Researcher: The target is a SPOR domain-containing protein from a Schekmanbacteria bacterium.

Target sequence: MKYTVEAGFFKNEKFAKSQMEMLIRKGFDARVDKIKENRKWFFSVRIGSFESEKDAVEILEKLRIDVRLKGKIVKI

Starting binder: EISIEELYEIIMQVAGEKDREILRERWKFKKEMQEKIIRELREAPEGSEEAREIAEDLAEFLKWFKKEMKDFLESIMEDKERRRRERERQQ

This is the structural model for those sequences.
């Protein structure tokens, strides 16, 4: 069971890539994943991949403190 | 309904210097992205489906940015509340 931190969820890929690039500049291991939901494609900005939910929670708190972004933990 | 500009001013008034710098960077990003989208809209054929889609992208971007700013303010206020509670326990 693995976890990731989702920093953003966008319909437009350009917005997702822009947030990903900003997060990379801030030192986060960010990527954009294409997600199908309700028969539509979306773009999820995700940070890292963790075996432990505790490690994901630490990243979530860093995201809030260093960037003031409200993310969430997603199982992958 | 509070505007994006009003949110910016409120956050600048209540934020510490670290958070002000984060907001300045976010505001620069907003201006740059908005300018890019507006340029694309200006270059698109008038009345086209392309122009309509770009206008929808701009509306979506601004809606998203406003939500991020509300979350930004909320995050700052949560920190202030946490610190207030810590001070009360130490009294």
């Amino acid at each position: 069971m693995k976890y990731t931190v989702e920093a953003g969820f966008f319909k437009n890929e350009k917005f997702a890539k822009s947030q990903m690039e900003m997060l990379i500049r801030k030192g986060f291991d960010a990527r954009v994943d294409k997600i199908k939901e309700n028969r539509k494609w979306f773009f999820s900005v995700r940070i890292g991949s963790f075996e432990s939910e505790k490690d994901a929670v630490e990243i979530l708190e860093k995201l809030r403190i260093d960037v003031r972004l409200k993310g969430k933990i997603v199982k992958i | 309904e509070i505007s994006i500009e009003e949110l910016y001013e409120i956050i600048m008034q209540v934020a510490g210097e670290k958070d002000r710098e984060i907001l300045r960077e976010r505001w620069k990003f907003k201006k740059e992205m908005q300018e890019k989208i507006i340029r694309e809209l200006r270059e698109a054929p008038e009345g086209s489906e392309e122009a309509r889609e770009i206008a929808e992208d701009l509306a979506e971007f601004l809606k998203w940015f406003k939500k991020e700013m509300k979350d930004f303010l909320e995050s700052i206020m949560e920190d202030k509340e946490r610190r207030r509670r810590e001070r009360e326990r130490q009294q």

Modeller: All structures and binding outcomes here are computed predictions, not measurements.

Researcher: Binder K18, in helix 2, forms a salt bridge with target D66. Judge the K18R variant: does predicted binding drop?

Modeller: No, it holds about steady. Arginine keeps the bridge and hydrogen-bonds to the backbone of target I65, but its positive charge lies near target R68, perhaps cancelling the gain. The starting design remains the current lead.

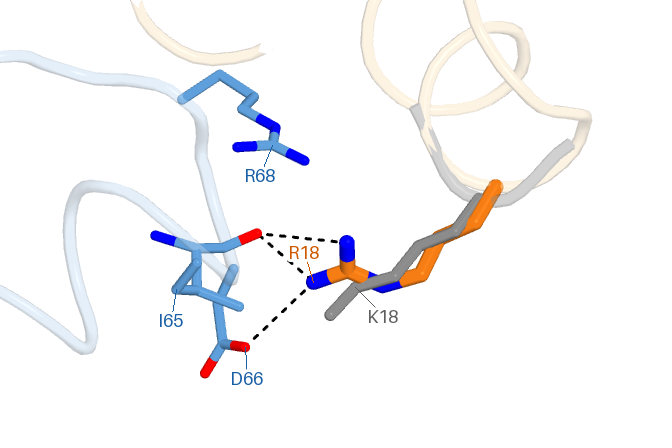
K18R beside target I65, D66 and R68, with the old side chain gray, the new one orange and target residues blue. These views use one predicted model apiece and draw its polar contacts as dashes; a bond that most other predictions lack is treated as absent in the text.

Researcher: Binder F72, in helix 3, rests against target R68. Does binding get worse or better with F72Y?

Modeller: Far worse, the prediction says. Tyrosine still meets R68, and binder E60 and S75 gain contacts, but binder M33 and I37 lose target F15. The added hydroxyl may shift how the binder sits.

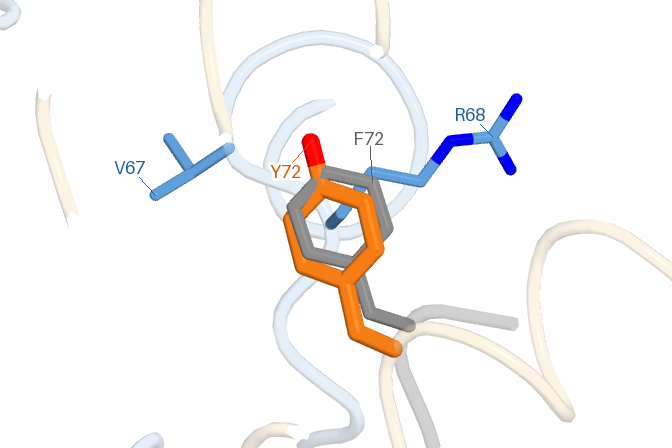
F72Y with target V67 and R68.

Researcher: Binder E74 has no lasting contact with the target. Is binding preserved, improved or reduced following E74D?

Modeller: Preserved, as modelled. The shorter aspartate also makes no steady contact, so the interface probably has little to lose.

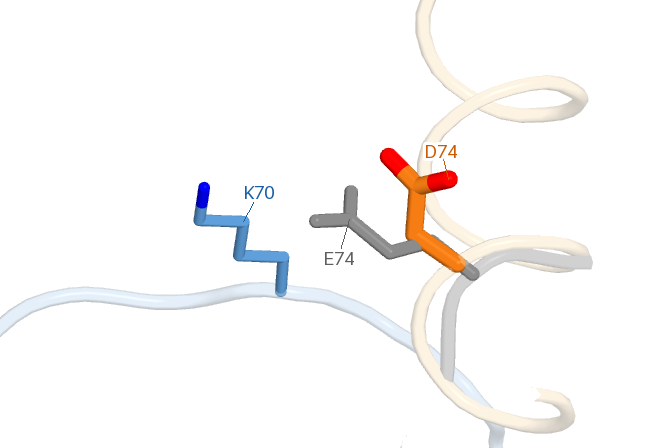
E74D with target K70.

Researcher: Binder E60 lies against target K11. Does predicted binding drop with E60D?

Modeller: No, it stays about level. Aspartate forms a salt bridge with K11, apparently an even trade for the packing.

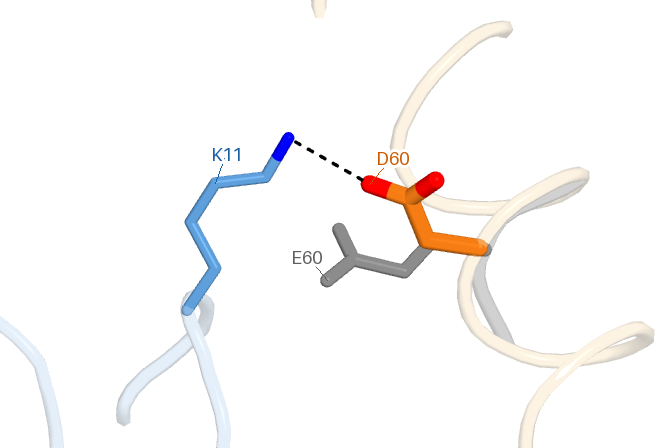
E60D with target K11.

Researcher: Binder R82 sits near target R64, another positive charge. Is binding worse or better with R82F?

Modeller: Most likely neither, by the prediction. Phenylalanine removes the like-charge pairing but finds no stable contact, suggesting that the repulsion costs little.

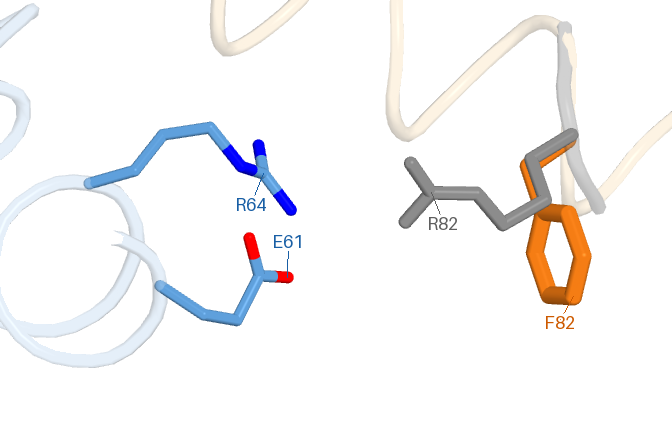
R82F with target E61 and R64.

Researcher: Binder I76 packs against target R68. Is binding preserved, improved or reduced following I76A?

Modeller: Reduced, in the model. Alanine only grazes R68 and is probably too small to support that long side chain.

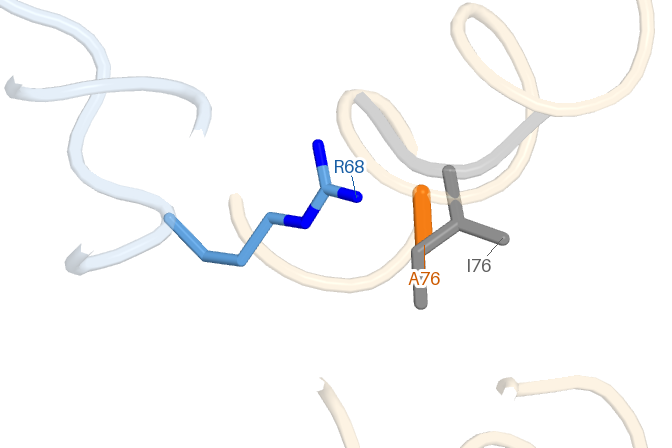
I76A with target R68.

Researcher: Binder D79 forms salt bridges with target R64 and R68. Judge D79L: does predicted binding drop?

Modeller: Yes, sharply. The model cannot place this variant reliably, so its contacts are unknown. Removing the negative charge that pairs with those arginines is a plausible cause.

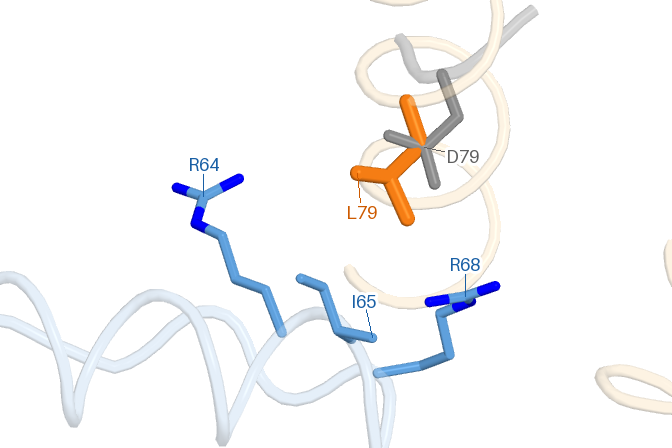
D79L with target R64, I65 and R68.

Researcher: D79N replaces the same bridging aspartate with its amide. Does binding get worse or better?

Modeller: Much worse, as predicted here. Asparagine hardly reaches target R68, binder K18 loses its bridge to target D66, and binder I76 loses R68. Since asparagine is similar in size to aspartate, charge seems to be what matters.

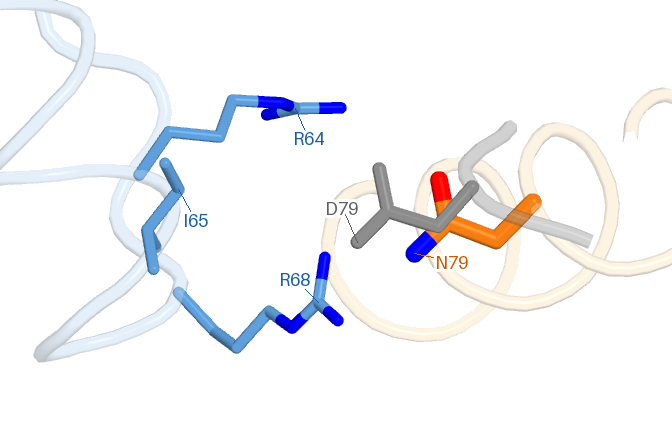
D79N with target R64, I65 and R68.

Researcher: Binder D57 hydrogen-bonds to target N12. Is binding preserved, improved or reduced following D57S?

Modeller: It is expected to be preserved. Serine also hydrogen-bonds to N12, so this contact appears not to need a charge. The starting design is still the current lead.

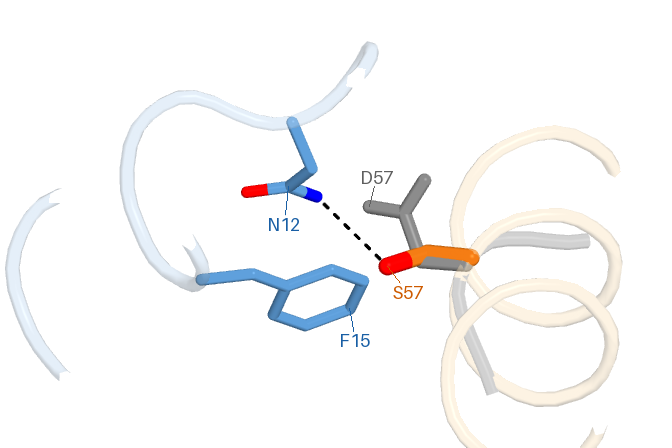
D57S with target N12 and F15.

Researcher: Binder F61, in helix 3, presses against target F15. Judge F61L: does predicted binding drop?

Modeller: No, it climbs. Leucine keeps the F15 contact, while neighbouring binder E60 gains packing with F15 and hydrogen bonds to the backbone of target K11 and N12. A smaller but still substantial hydrophobic side chain may let the helix settle closer. F61L becomes the current lead.

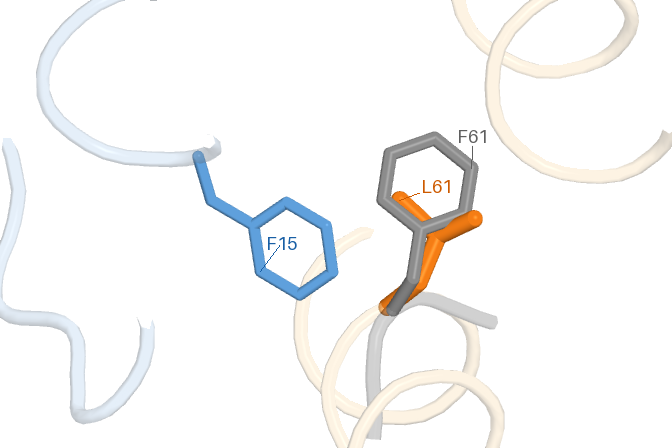
F61L with target F15.

Researcher: On that lead, binder D71 touches target K70. Is binding worse or better with D71E?

Modeller: Worse, according to the prediction. Glutamate has the same charge and still touches K70, so the contacts don't explain the loss.

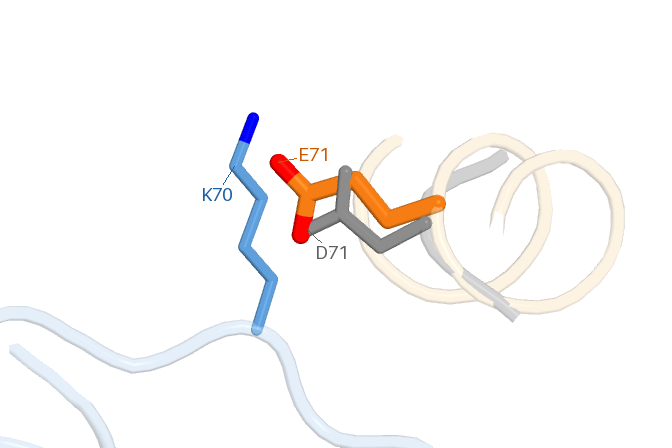
D71E with target K70.

Researcher: In the current lead, binder R82 forms a salt bridge with target E61 while sitting near target R64. Is binding preserved, improved or reduced following R82K?

Modeller: Preserved, in the prediction. Lysine keeps both the bridge and the like-charge neighbour, as suits a swap that retains charge. Binder E78 gains contact with R64, while binder I76 loses target R68.

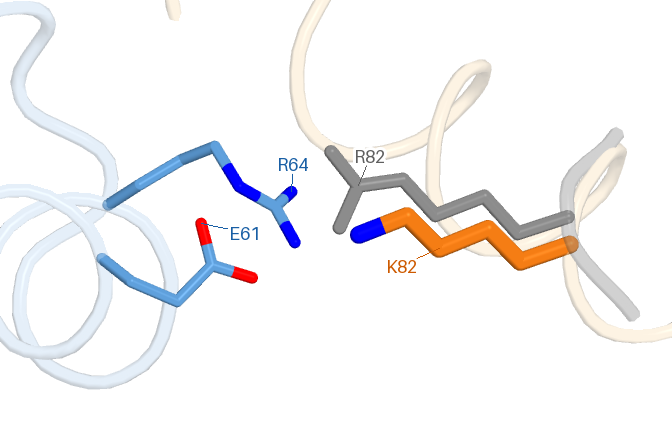
R82K with target E61 and R64.

Researcher: Binder D79 still bridges target R64 and R68. With F61L in place, does predicted binding drop with D79L?

Modeller: Yes, steeply. Leucine only brushes R68, and binder S75 loses its hydrogen bonds and packing with R64. The aspartate may also hold the arginines where other binder residues can reach them.

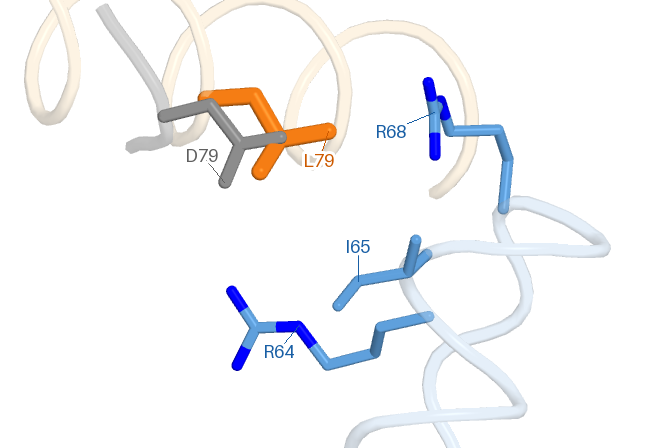
D79L with target R64, I65 and R68.

Researcher: Binder I37, in helix 2, leans on target F15. Does binding get worse or better with I37L?

Modeller: Most likely neither, as modelled. Leucine meets F15 too, and its similar size and hydrophobicity probably make it an equal substitute.

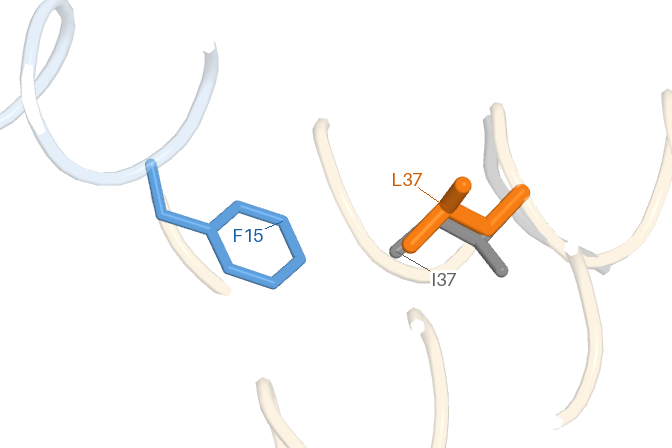
I37L with target F15.

Researcher: Binder F72 lies against target R68. Is binding preserved, improved or reduced following F72L?

Modeller: Greatly reduced, in the model. Leucine still touches R68, and binder K18 gains a hydrogen bond to the backbone of target I65. However, binder S75 loses its backbone hydrogen bond and packing with target R64, and binder I76 loses R68. Together with F72Y, this suggests a site fitted to phenylalanine's shape.

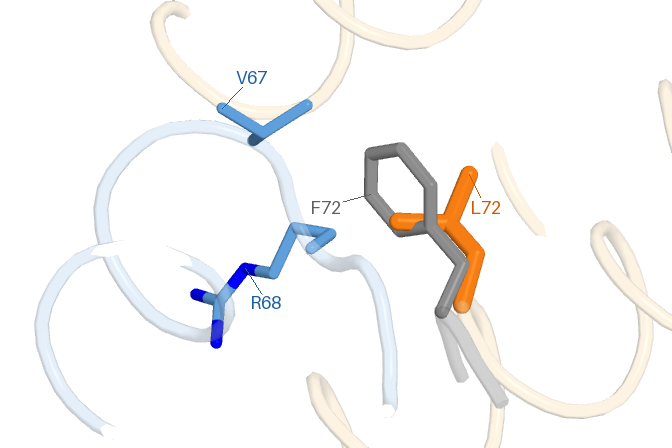
F72L with target V67 and R68.

Researcher: R82N replaces the binder arginine that pairs with target E61 near target R64. Does predicted binding drop?

Modeller: No, it holds about steady. Asparagine makes no persistent contact. Losing an attraction and a repulsion together may balance out, or both may be minor.

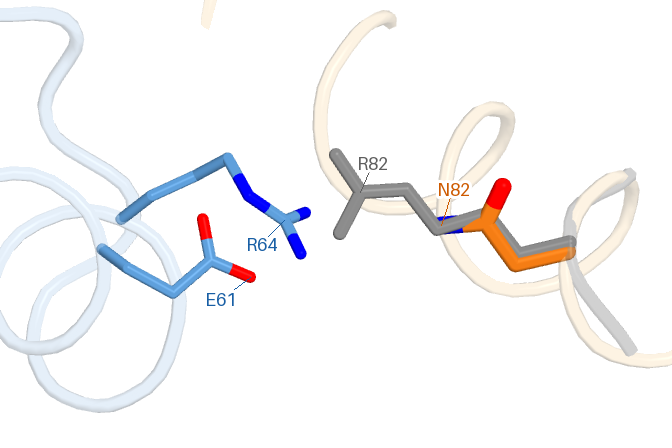
R82N with target E61 and R64.

Researcher: Binder L61 sits against target F15. Is binding worse or better with L61T?

Modeller: It is predicted to be far worse. Threonine still touches F15, but binder E60 loses F15 and its hydrogen bonds to the backbone of target K11 and N12. Small, polar and less suited to a helix, threonine probably cannot maintain leucine's fit. The current lead keeps L61.

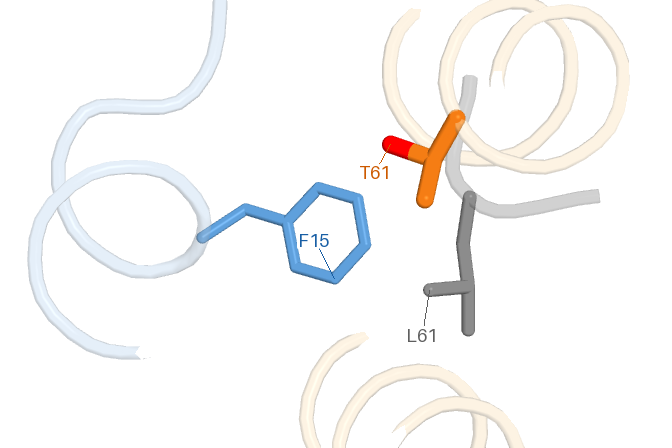
L61T with target F15.

Researcher: Binder D71, in helix 3, contacts target K70. Is binding preserved, improved or reduced following D71F?

Modeller: Improved, in the prediction. Phenylalanine spreads across target R64, R68, L69 and K70, although binder I76 loses R68. The ring probably covers the leucine and the hydrocarbon stretches of the basic side chains better than either acid can. This replacement is carried forward.

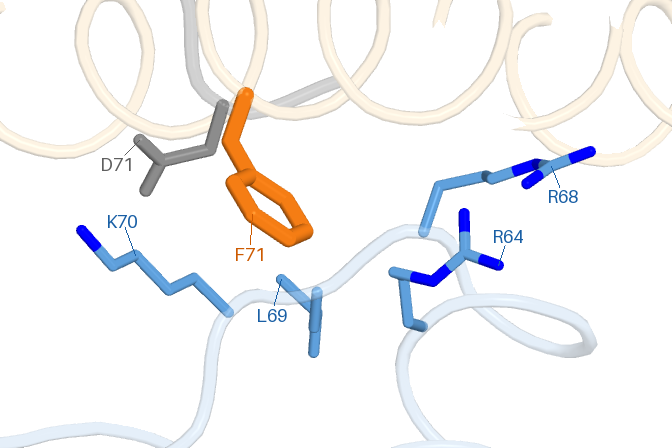
D71F with target R64, R68, L69 and K70.

Researcher: Which design is best overall?

Modeller: F61L+D71F, which is predicted to bind far better than the starting design and has a confidently modelled interface.

Final binder: EISIEELYEIIMQVAGEKDREILRERWKFKKEMQEKIIRELREAPEGSEEAREIAEDLAELLKWFKKEMKFFLESIMEDKERRRRERERQQ

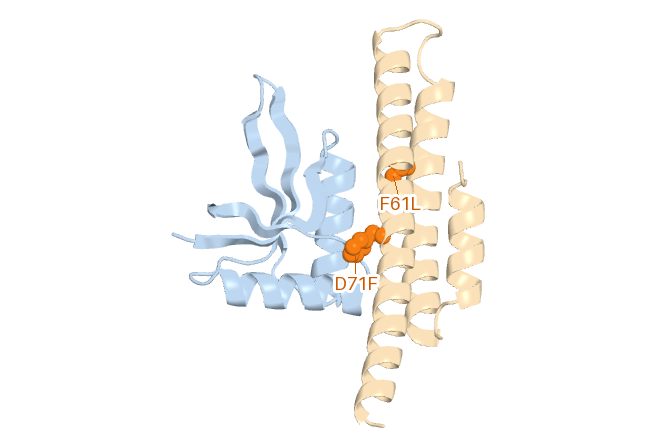
The whole final complex, with the target pale blue, the binder pale orange and the side chains from F61L+D71F as orange spheres.

Researcher: What does this target want from a binder?

Modeller: The predictions favor a helix 3 that engages both the target's basic patch and its aromatic surface. At target R64 and R68, they favor a negative charge at binder D79, hydrogen bonding from binder S75, and phenylalanines at binder positions 71 and 72. This positive surface seems to reward nonpolar packing as well as a well-placed acid.

Around target F15, they favor leucine at binder position 61, with binder E60 reaching the backbone of target K11 and N12. Binder M33 and I37 add hydrophobic contact from helix 2, and binder W64 covers target G8 and F10, though M33 and W64 are untested.

The replacements tried at binder positions 18, 37, 57, 74 and 82 change little, as does E60D on the starting design. The predictions argue against removing the charge at 79, putting tyrosine or leucine at 72, threonine at 61 or glutamate at 71, and shrinking 76 to alanine, at least in the starting design.